The target is cytochrome c oxidase assembly factor 6 from Saccharomycetaceae. Its site comprises two helical stretches and an acidic loop, and the binder is an antibody Fv whose heavy chain (HC) and light chain (LC) are each numbered sequentially. All structures and binding effects are computational predictions, with no experimental measurement behind them.

Target sequence: MGLFSFDGGKKESQPPNTRSQRKLCWESRDAFFQCLDKADILDAMDPKNSKSIKSHCKVENEKFEENCAHSWIKYFKEKRVIDFKREQTIKRIEQEAKQRERNQ

Starting design: VH: QVQLVQSGAEVKKPGASVKVSCKASGYTFTRYYIHWVRQAPGQGLEWMGRINLKFDVKKYAPRLQDRVTMTRDTSTSTVYMELSSLRSEDTAVYYCARSEYYSYSLDYWGQGTTVTVSS VL: DVVMTQSPLSLPVTLGQPASISCKSSQSLVRFLFGNTLNWFQQRPGQSPRRLIYEASFRDSGVPDRFSGSGSGTDFTLKISRVEAEDVGVYYCMQSVQLPLTFGQGTRLEIK

Predicted structure:
């Protein structure tokens, strides 16, 4: 028996769950992220936002954490931030392209 | 092309209210914030507040929060700023300005609306 | 509130010469994913402010490359490599790290 990393048991996988359980997780995620939007919070994993999340979005966060596996909670929070940056970059590129077309 | 077009100049007496409009075009109205910034004659810039146009959520500068109200009409892509209990110190040019969510950087500005408060 | 301090407040410059404007904040302007959230605006006489620089060093679309921003944390600089007649106006720095948004006092650039 040699030196290991865990072979395939290491990753937090989405458990095989019913459509109802996935839907509940996603609805709770969307409700939590909408609350973050209302509170001007982009990064839910930033410690600076911890008090604001607790005061404005406590119920939504608790339901999100209750209804989703922990690995998926982390993944969705990270993806939110990455998707926001990507979206802003695309908007800038599209605006610049439209401006060049008008100037031709 | 992004445009913010504001209502015309106003002359008011002390104690009155003023309501300035800002009509947005050339972009998806509810995907950006609108802020209000004012500039007294010969003076610098003062942030007054902003409105989240998707959720109708407002944040006001603490110095003005008792007197300022921001509203929106999504059907006309228009934001309104109302300042009550006017004083001579409120004489200024009032600007609306747009920002992306979360960045707060003011990328496009309206032409400004002069409000004069005099007895 | 974050206090923004500009210097100089008045900046007479000879055409074709460089100009430099300092902006200091009372606290760090660093935001995760946004970097240094320091903005520069130009206000020409009788006009609305125009964004020149965002995130301390990124030029806005249509801004000439003679304008550059630098700095980090609390200390920031706007430079104009060769001043032109159209550069006359007032320059403001603004922090966008938190609400309320706050501006420096402005620097009036004039041709001498």
């Amino acid at each position: 028996m040699g030196l290991f990393s865990f072979d395939g048991g290491k990753k937090e996988s989405q458990p095989p769950n019913t459509r109802s359980q996935r839907k509940l997780c996603w609805e709770s995620r969307d409700a939590f992220f909408q609350c973050l939007d209302k509170a001007d919070i982009l990064d839910a994993m930033d410690p600076k936002n911890s008090k604001s999340i607790k005061s404005h979005c406590k119920v939504e966060n608790e339901k999100f954490e209750e209804n989703c596996a922990h690995s998926w909670i982390k993944y969705f929070k990270e993806k939110r931030v990455i998707d926001f940056k990507r979206e802003q970059t695309i908007k800038r590129i599209e605006q610049e392209a439209k401006q060049r077309e008008r100037n031709q | 092309q992004v445009q913010l077009v504001q209502s015309g100049a106003e002359v008011k007496k002390p104690g009155a209210s003023v309501k300035v409009s800002c009509k947005a075009s050339g972009y998806t109205f509810t995907r950006y914030y609108i802020h209000w910034v004012r500039q007294a004659p010969g003076q610098g810039l003062e942030w007054m507040g902003r409105i989240n146009l998707k959720f109708d959520v407002k944040k006001y500068a603490p110095r003005l929060q008792d007197r300022v109200t921001m509203t929106r009409d999504t059907s006309t892509s228009t934001v309104y700023m109302e300042l009550s209990s006017l004083r001579s110190e409120d004489t200024a040019v009032y600007y609306c300005a747009r920002s992306e969510y979360y960045s707060y950087s003011l990328d496009y500005w309206g032409q400004g609306t002069t409000v004069t408060v005099s007895s | 509130d974050v206090v923004m301090t500009q210097s100089p407040l008045s900046l007479p410059v000879t055409l074709g010469q460089p100009a430099s404007i300092s902006c200091k904040s009372s606290q760090s302007l660093v935001r995760f994913l946004f970097g240094n959230t320091l903005n520069w605006f130009q206000q020409r006489p009788g006009q609305s402010p125009r964004r020149l620089i965002y995130e301390a060093s990124f030029r806005d679309s249509g801004v000439p490359d003679r304008f550059s921003g630098s700095g980090s944390g609390t200390d920031f600089t706007l430079k104009i490599s060769r001043v032109e007649a159209e550069d006359v106006g007032v320059y403001y720095c603004m922090q966008s790290v938190q609400l309320p948004l706050t501006f420096g006092q402005g620097t009036r650039l004039e041709i001498k």

The first variant combines HC p.Arg98Leu and HC p.Tyr104Trp in CDR-H3. The arginine has no stable target contact, while the tyrosine hydrogen-bonds to target Asp40. Once both are introduced, the Fv is predicted to bind about as before, so the start remains the working design. Tryptophan keeps the hydrogen bond and rests against the aspartate, suggesting that another aromatic donor can serve here.

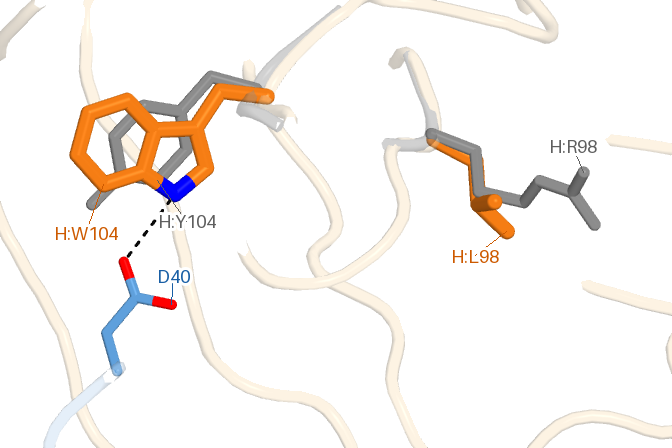
HC p.Tyr104Trp and p.Arg98Leu with target Asp40, the old binder overlaid on the new pose; old side chains are gray, new ones orange and target residues blue. These views use one predicted model apiece and draw its polar contacts as dashes; only those that persist from model to model count as bonds in the text.

HC p.Tyr101Phe (CDR-H3) and LC p.Phe32Arg (CDR-L1) replace residues that graze target Phe84 and Asp43, respectively. Computation places this variant above the working design, and both mutations are kept. HC Phe101 remains peripheral, whereas LC Arg32 forms a salt bridge with target Asp43 and lies against target Asp46. Positive charge beside the acidic loop is the likelier benefit, although neither mutation is tested alone.

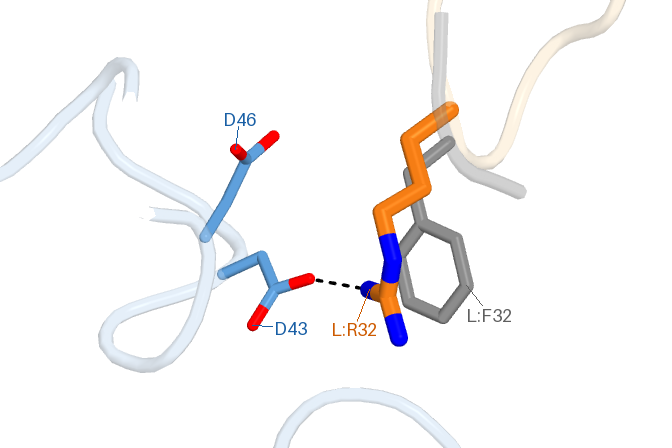
LC p.Phe32Arg with target Asp43 and Asp46.

HC p.Asn52Asp changes a CDR-H2 residue skimming target Asp37 and Asp40, and HC p.Glu100Asp shortens a CDR-H3 residue salt-bridged to target Lys91. The variant is predicted to be strongly affinity-lowering and is discarded. No reliable pose emerges, so repulsion from the target aspartates and loss of reach are only possible explanations.

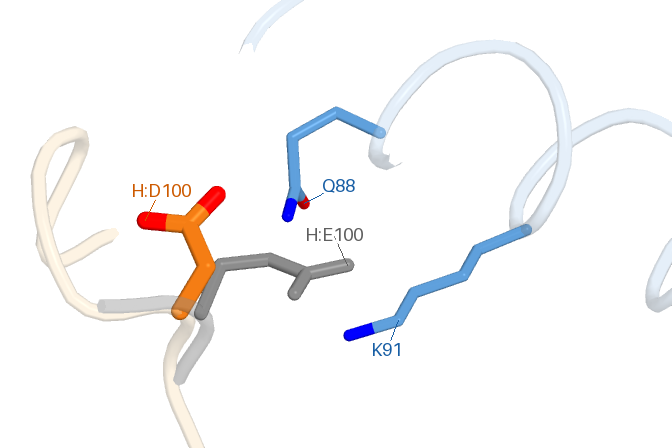
HC p.Glu100Asp overlaid on the earlier pose, with target Gln88 and Lys91.

HC p.Tyr32Phe (CDR-H1) alters a marginal contact with target Lys91, and HC p.Val57Ile (CDR-H2) enlarges a residue lying against target Lys38. With both in place, modelled binding is essentially unchanged, and the working design stands. The phenylalanine has no persistent partner, and isoleucine reproduces the valine contact.

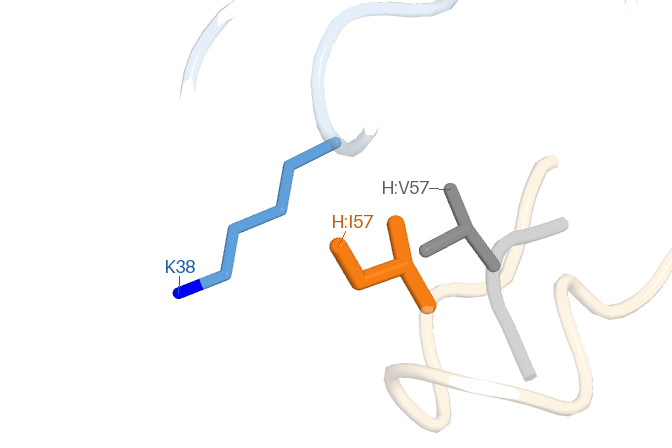
HC p.Val57Ile with target Lys38.

HC p.Arg50Tyr (CDR-H2) replaces a salt-bridge partner of target Asp40, while LC p.Ser61Asn (CDR-L2) replaces a residue brushing target Glu96 and Gln99. The prediction falls below the working design. Tyrosine hydrogen-bonds to the aspartate and asparagine meets target Glu96, but HC Tyr102 loses its hydrogen bonds to target Asp37 and Arg80. A neutral donor probably substitutes poorly for the charge pair.

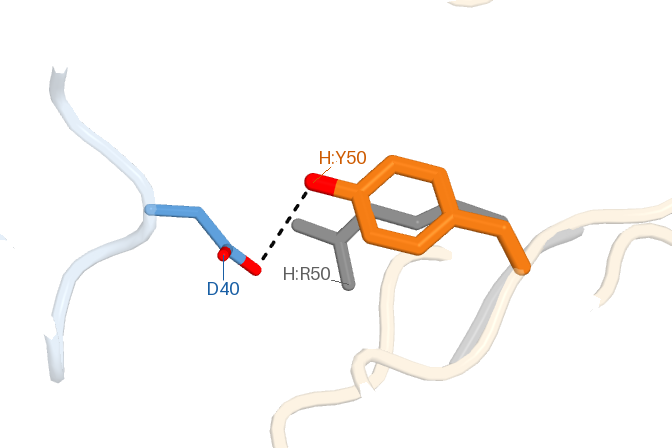
HC p.Arg50Tyr with target Asp40, the old binder overlaid on the new pose.

HC p.Arg31Gly (CDR-H1) is paired with HC p.Tyr102Phe (CDR-H3). The arginine forms a salt bridge with target Glu87; the tyrosine hydrogen-bonds to target Asp37 and Arg80 and sits against target Asp40, Ile41, Leu42 and Phe84. The variant is computationally annotated as affinity-enhancing and becomes the working design. Glycine makes no lasting contact, and phenylalanine keeps the packing without the hydrogen bonds. The gain may reflect a less polar ring on a largely hydrophobic patch, or removal of a positive charge that starts out near target Lys91.

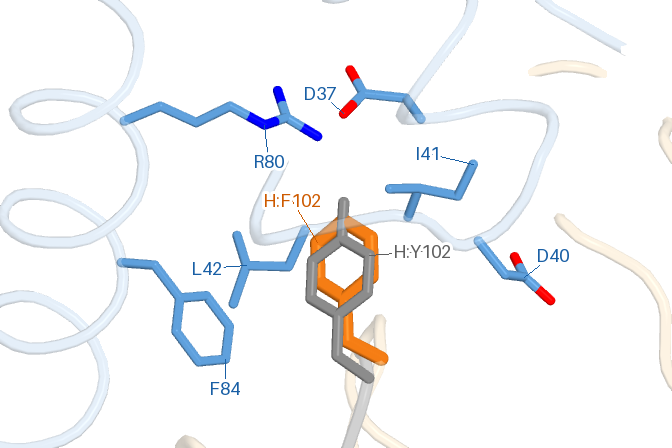
HC p.Tyr102Phe with target Asp37, Asp40, Ile41, Leu42, Arg80 and Phe84.

HC p.Phe101Tyr restores a hydroxyl to the residue grazing target Phe84, and HC p.Phe102Met replaces the ring on the hydrophobic patch. Once these are made, the Fv is expected to bind more loosely. Tyrosine now leans on target Phe84, and methionine reaches the same partners as the ring, perhaps fitting them less well because it is flexible.

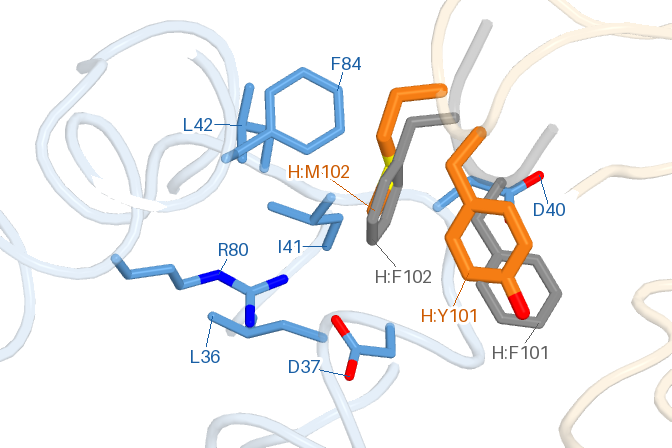
HC p.Phe102Met and p.Phe101Tyr with target Asp40, Ile41, Leu42 and Phe84.

HC p.Phe102Ser and LC p.Phe34Gln (CDR-L1) exchange two rings that both contact target Phe84. Modelling places the variant far below the working design. The pose shifts, and both polar replacements only skim the target. Loss of nonpolar cover over target Leu42 and Phe84 plausibly outweighs a new salt bridge between LC Arg31 and target Asp46.

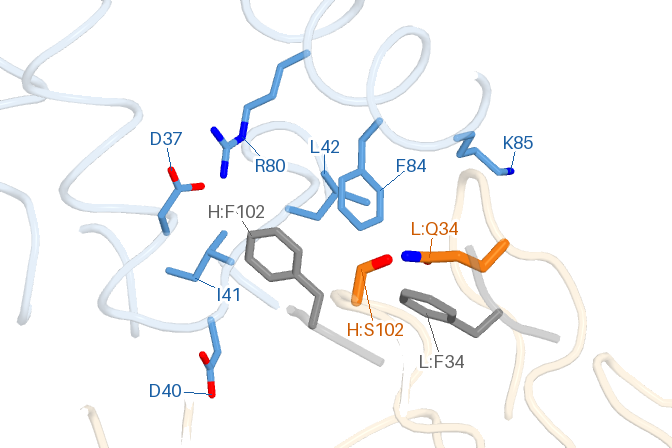
HC p.Phe102Ser and LC p.Phe34Gln with target Leu42, Phe84 and Lys85.

HC p.Phe102Tyr returns tyrosine to the hydrophobic patch, and HC p.Tyr104Lys replaces a hydrogen-bond donor to target Asp40. The pair is predicted to be affinity-lowering. HC Tyr102 preserves the packing, but the lysine finds no stable partner, suggesting that positive charge cannot stand in for a well-placed ring.

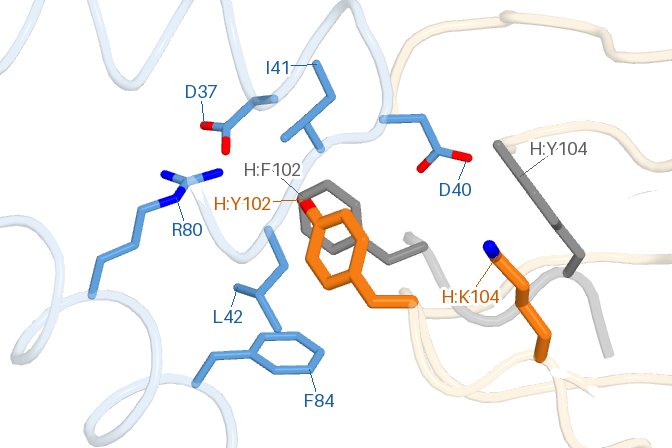
HC p.Phe102Tyr and p.Tyr104Lys with target Asp40, Ile41, Leu42 and Phe84.

HC p.Tyr32Phe, at the fringe of target Lys91, now accompanies HC p.Phe102Trp on the hydrophobic patch. With both introduced, modelled binding is looser. Tryptophan keeps the same neighbours, while LC Arg32 loses contact with target Asp46. Since the HC position 32 change was tolerated in an earlier pair, the bulkier indole is the likelier cause.

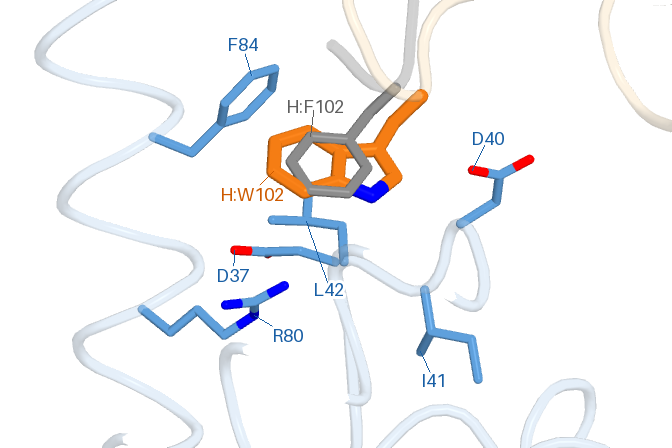
HC p.Phe102Trp with target Asp40, Ile41, Leu42 and Phe84.

HC p.Lys59Ile changes a CDR-H2 residue in slight contact with target Ala39 and Asp40, and HC p.Phe102Gly removes the side chain on the patch. Computation ranks this variant far below the working design. It yields no trustworthy pose, but an uncovered patch and a floppier CDR-H3 are plausible contributors.

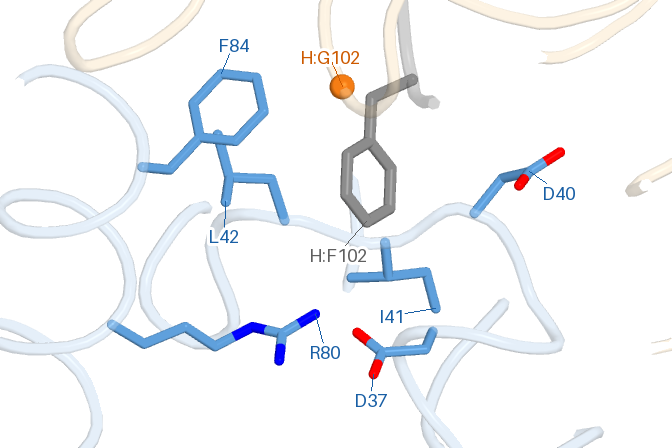
HC p.Phe102Gly with target Asp40, Ile41, Leu42 and Phe84.

HC p.Phe102Tyr, again on the patch, is combined with LC p.Leu33Phe, at a CDR-L1 position touching target Asp43, Val81 and Lys85. The variant is predicted to be roughly affinity-preserving and is not retained. Tyrosine regains the hydrogen bonds to target Asp37 and Arg80, and LC Phe33 keeps the leucine's partners. Either six-membered ring thus appears acceptable at HC position 102, unless the two mutations offset each other.

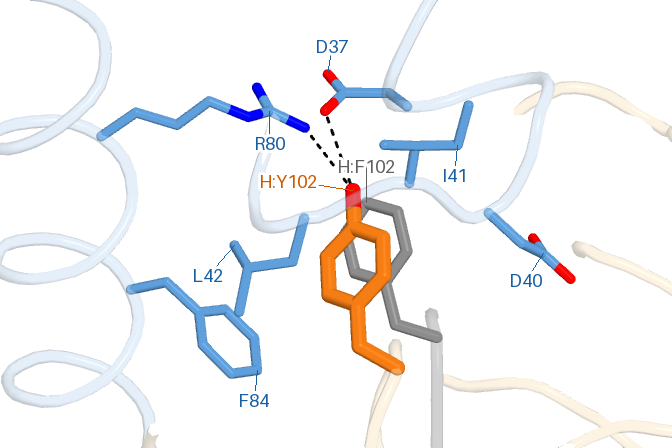
HC p.Phe102Tyr with target Asp37, Leu42, Arg80 and Phe84.

HC p.Leu53Pro alters a CDR-H2 residue without a stable target contact, and HC p.Phe101Leu alters the one grazing target Phe84. Once both are introduced, the Fv is predicted to bind more tightly, and they are carried forward. Neither residue gains contacts, but HC Arg98 now hydrogen-bonds to target Gln95 and LC Glu55 forms a salt bridge with target Arg92. The effect may be indirect, through loop conformation.

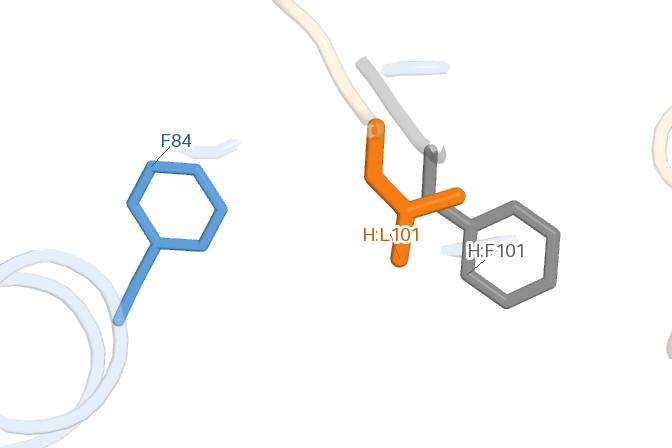
HC p.Phe101Leu with target Phe84.

HC p.Phe55Gln replaces a CDR-H2 ring lying on target Gln34, Asp37 and Lys38; HC p.Glu100Tyr replaces a carboxylate now hydrogen-bonded to target Gln88 and paired with target Arg92. The prediction lies below the working design. The pose shifts, glutamine misses target Gln34, tyrosine offers only packing, and HC Tyr104 loses its bond to target Asp40. Both the lost ring and the lost charge could contribute.

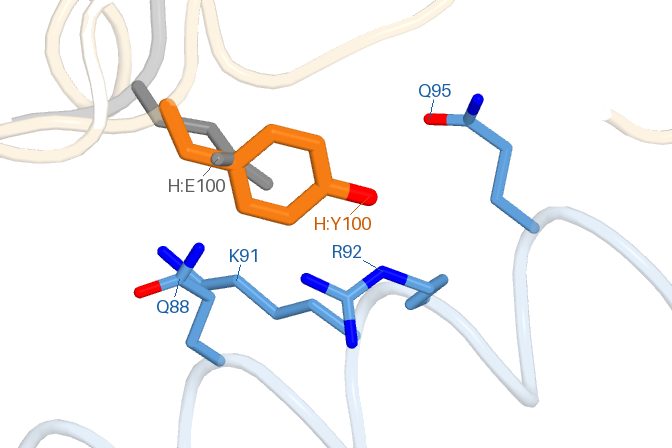
HC p.Glu100Tyr with target Gln88, Lys91, Arg92 and Gln95.

HC p.Tyr104His changes the donor to target Asp40, and LC p.Arg32Lys changes the salt-bridge partner of target Asp43. The variant is computationally annotated as about affinity-preserving, leaving the working design in place. Both interactions persist, apparently because each replacement supplies similar chemistry.

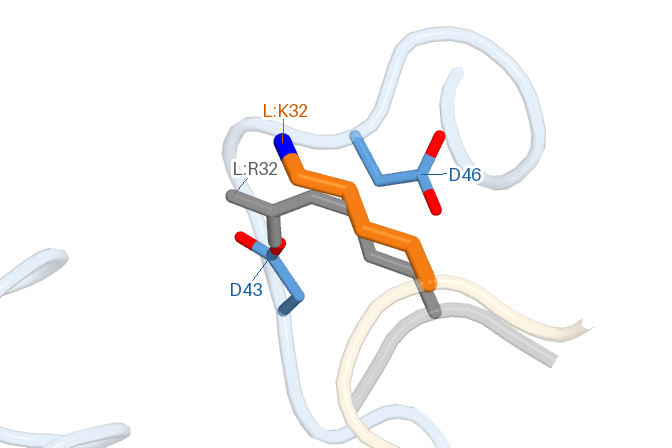
LC p.Arg32Lys with target Asp43 and Asp46.

The best design overall carries HC p.Arg31Gly, p.Leu53Pro, p.Tyr101Leu and p.Tyr102Phe together with LC p.Phe32Arg. Its predicted binding is far better than that of the start, with moderate confidence in the modelled interface.

Final design: VH: QVQLVQSGAEVKKPGASVKVSCKASGYTFTGYYIHWVRQAPGQGLEWMGRINPKFDVKKYAPRLQDRVTMTRDTSTSTVYMELSSLRSEDTAVYYCARSELFSYSLDYWGQGTTVTVSS VL: DVVMTQSPLSLPVTLGQPASISCKSSQSLVRRLFGNTLNWFQQRPGQSPRRLIYEASFRDSGVPDRFSGSGSGTDFTLKISRVEAEDVGVYYCMQSVQLPLTFGQGTRLEIK

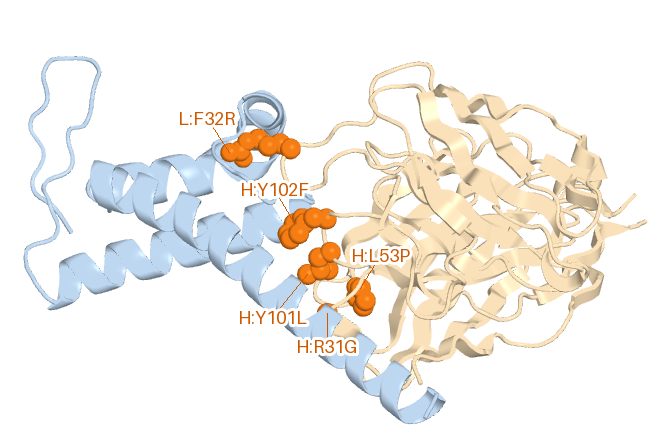
The final complex, with the target pale blue, the binder pale orange and side chains differing from the start as orange spheres.

The predictions favor a six-membered aromatic ring at HC position 102 against target Ile41, Leu42 and Phe84, supported by LC Phe34, with HC Phe55 on the helix around target Lys38. The acidic loop is best met by HC Arg50 and aromatic hydrogen-bond donors at HC positions 33 and 104 around target Asp40, and by arginine or lysine at LC position 32 opposite target Asp43. Target Arg92 pairs with the carboxylates of HC Glu100 and LC Glu55. With the caveat that every mutation is assessed in a pair, the models disfavor small, flexible or oversized residues at HC position 102, lysine at HC position 104, added negative charge beside the target aspartates, and replacement of HC Arg50 or HC Glu100.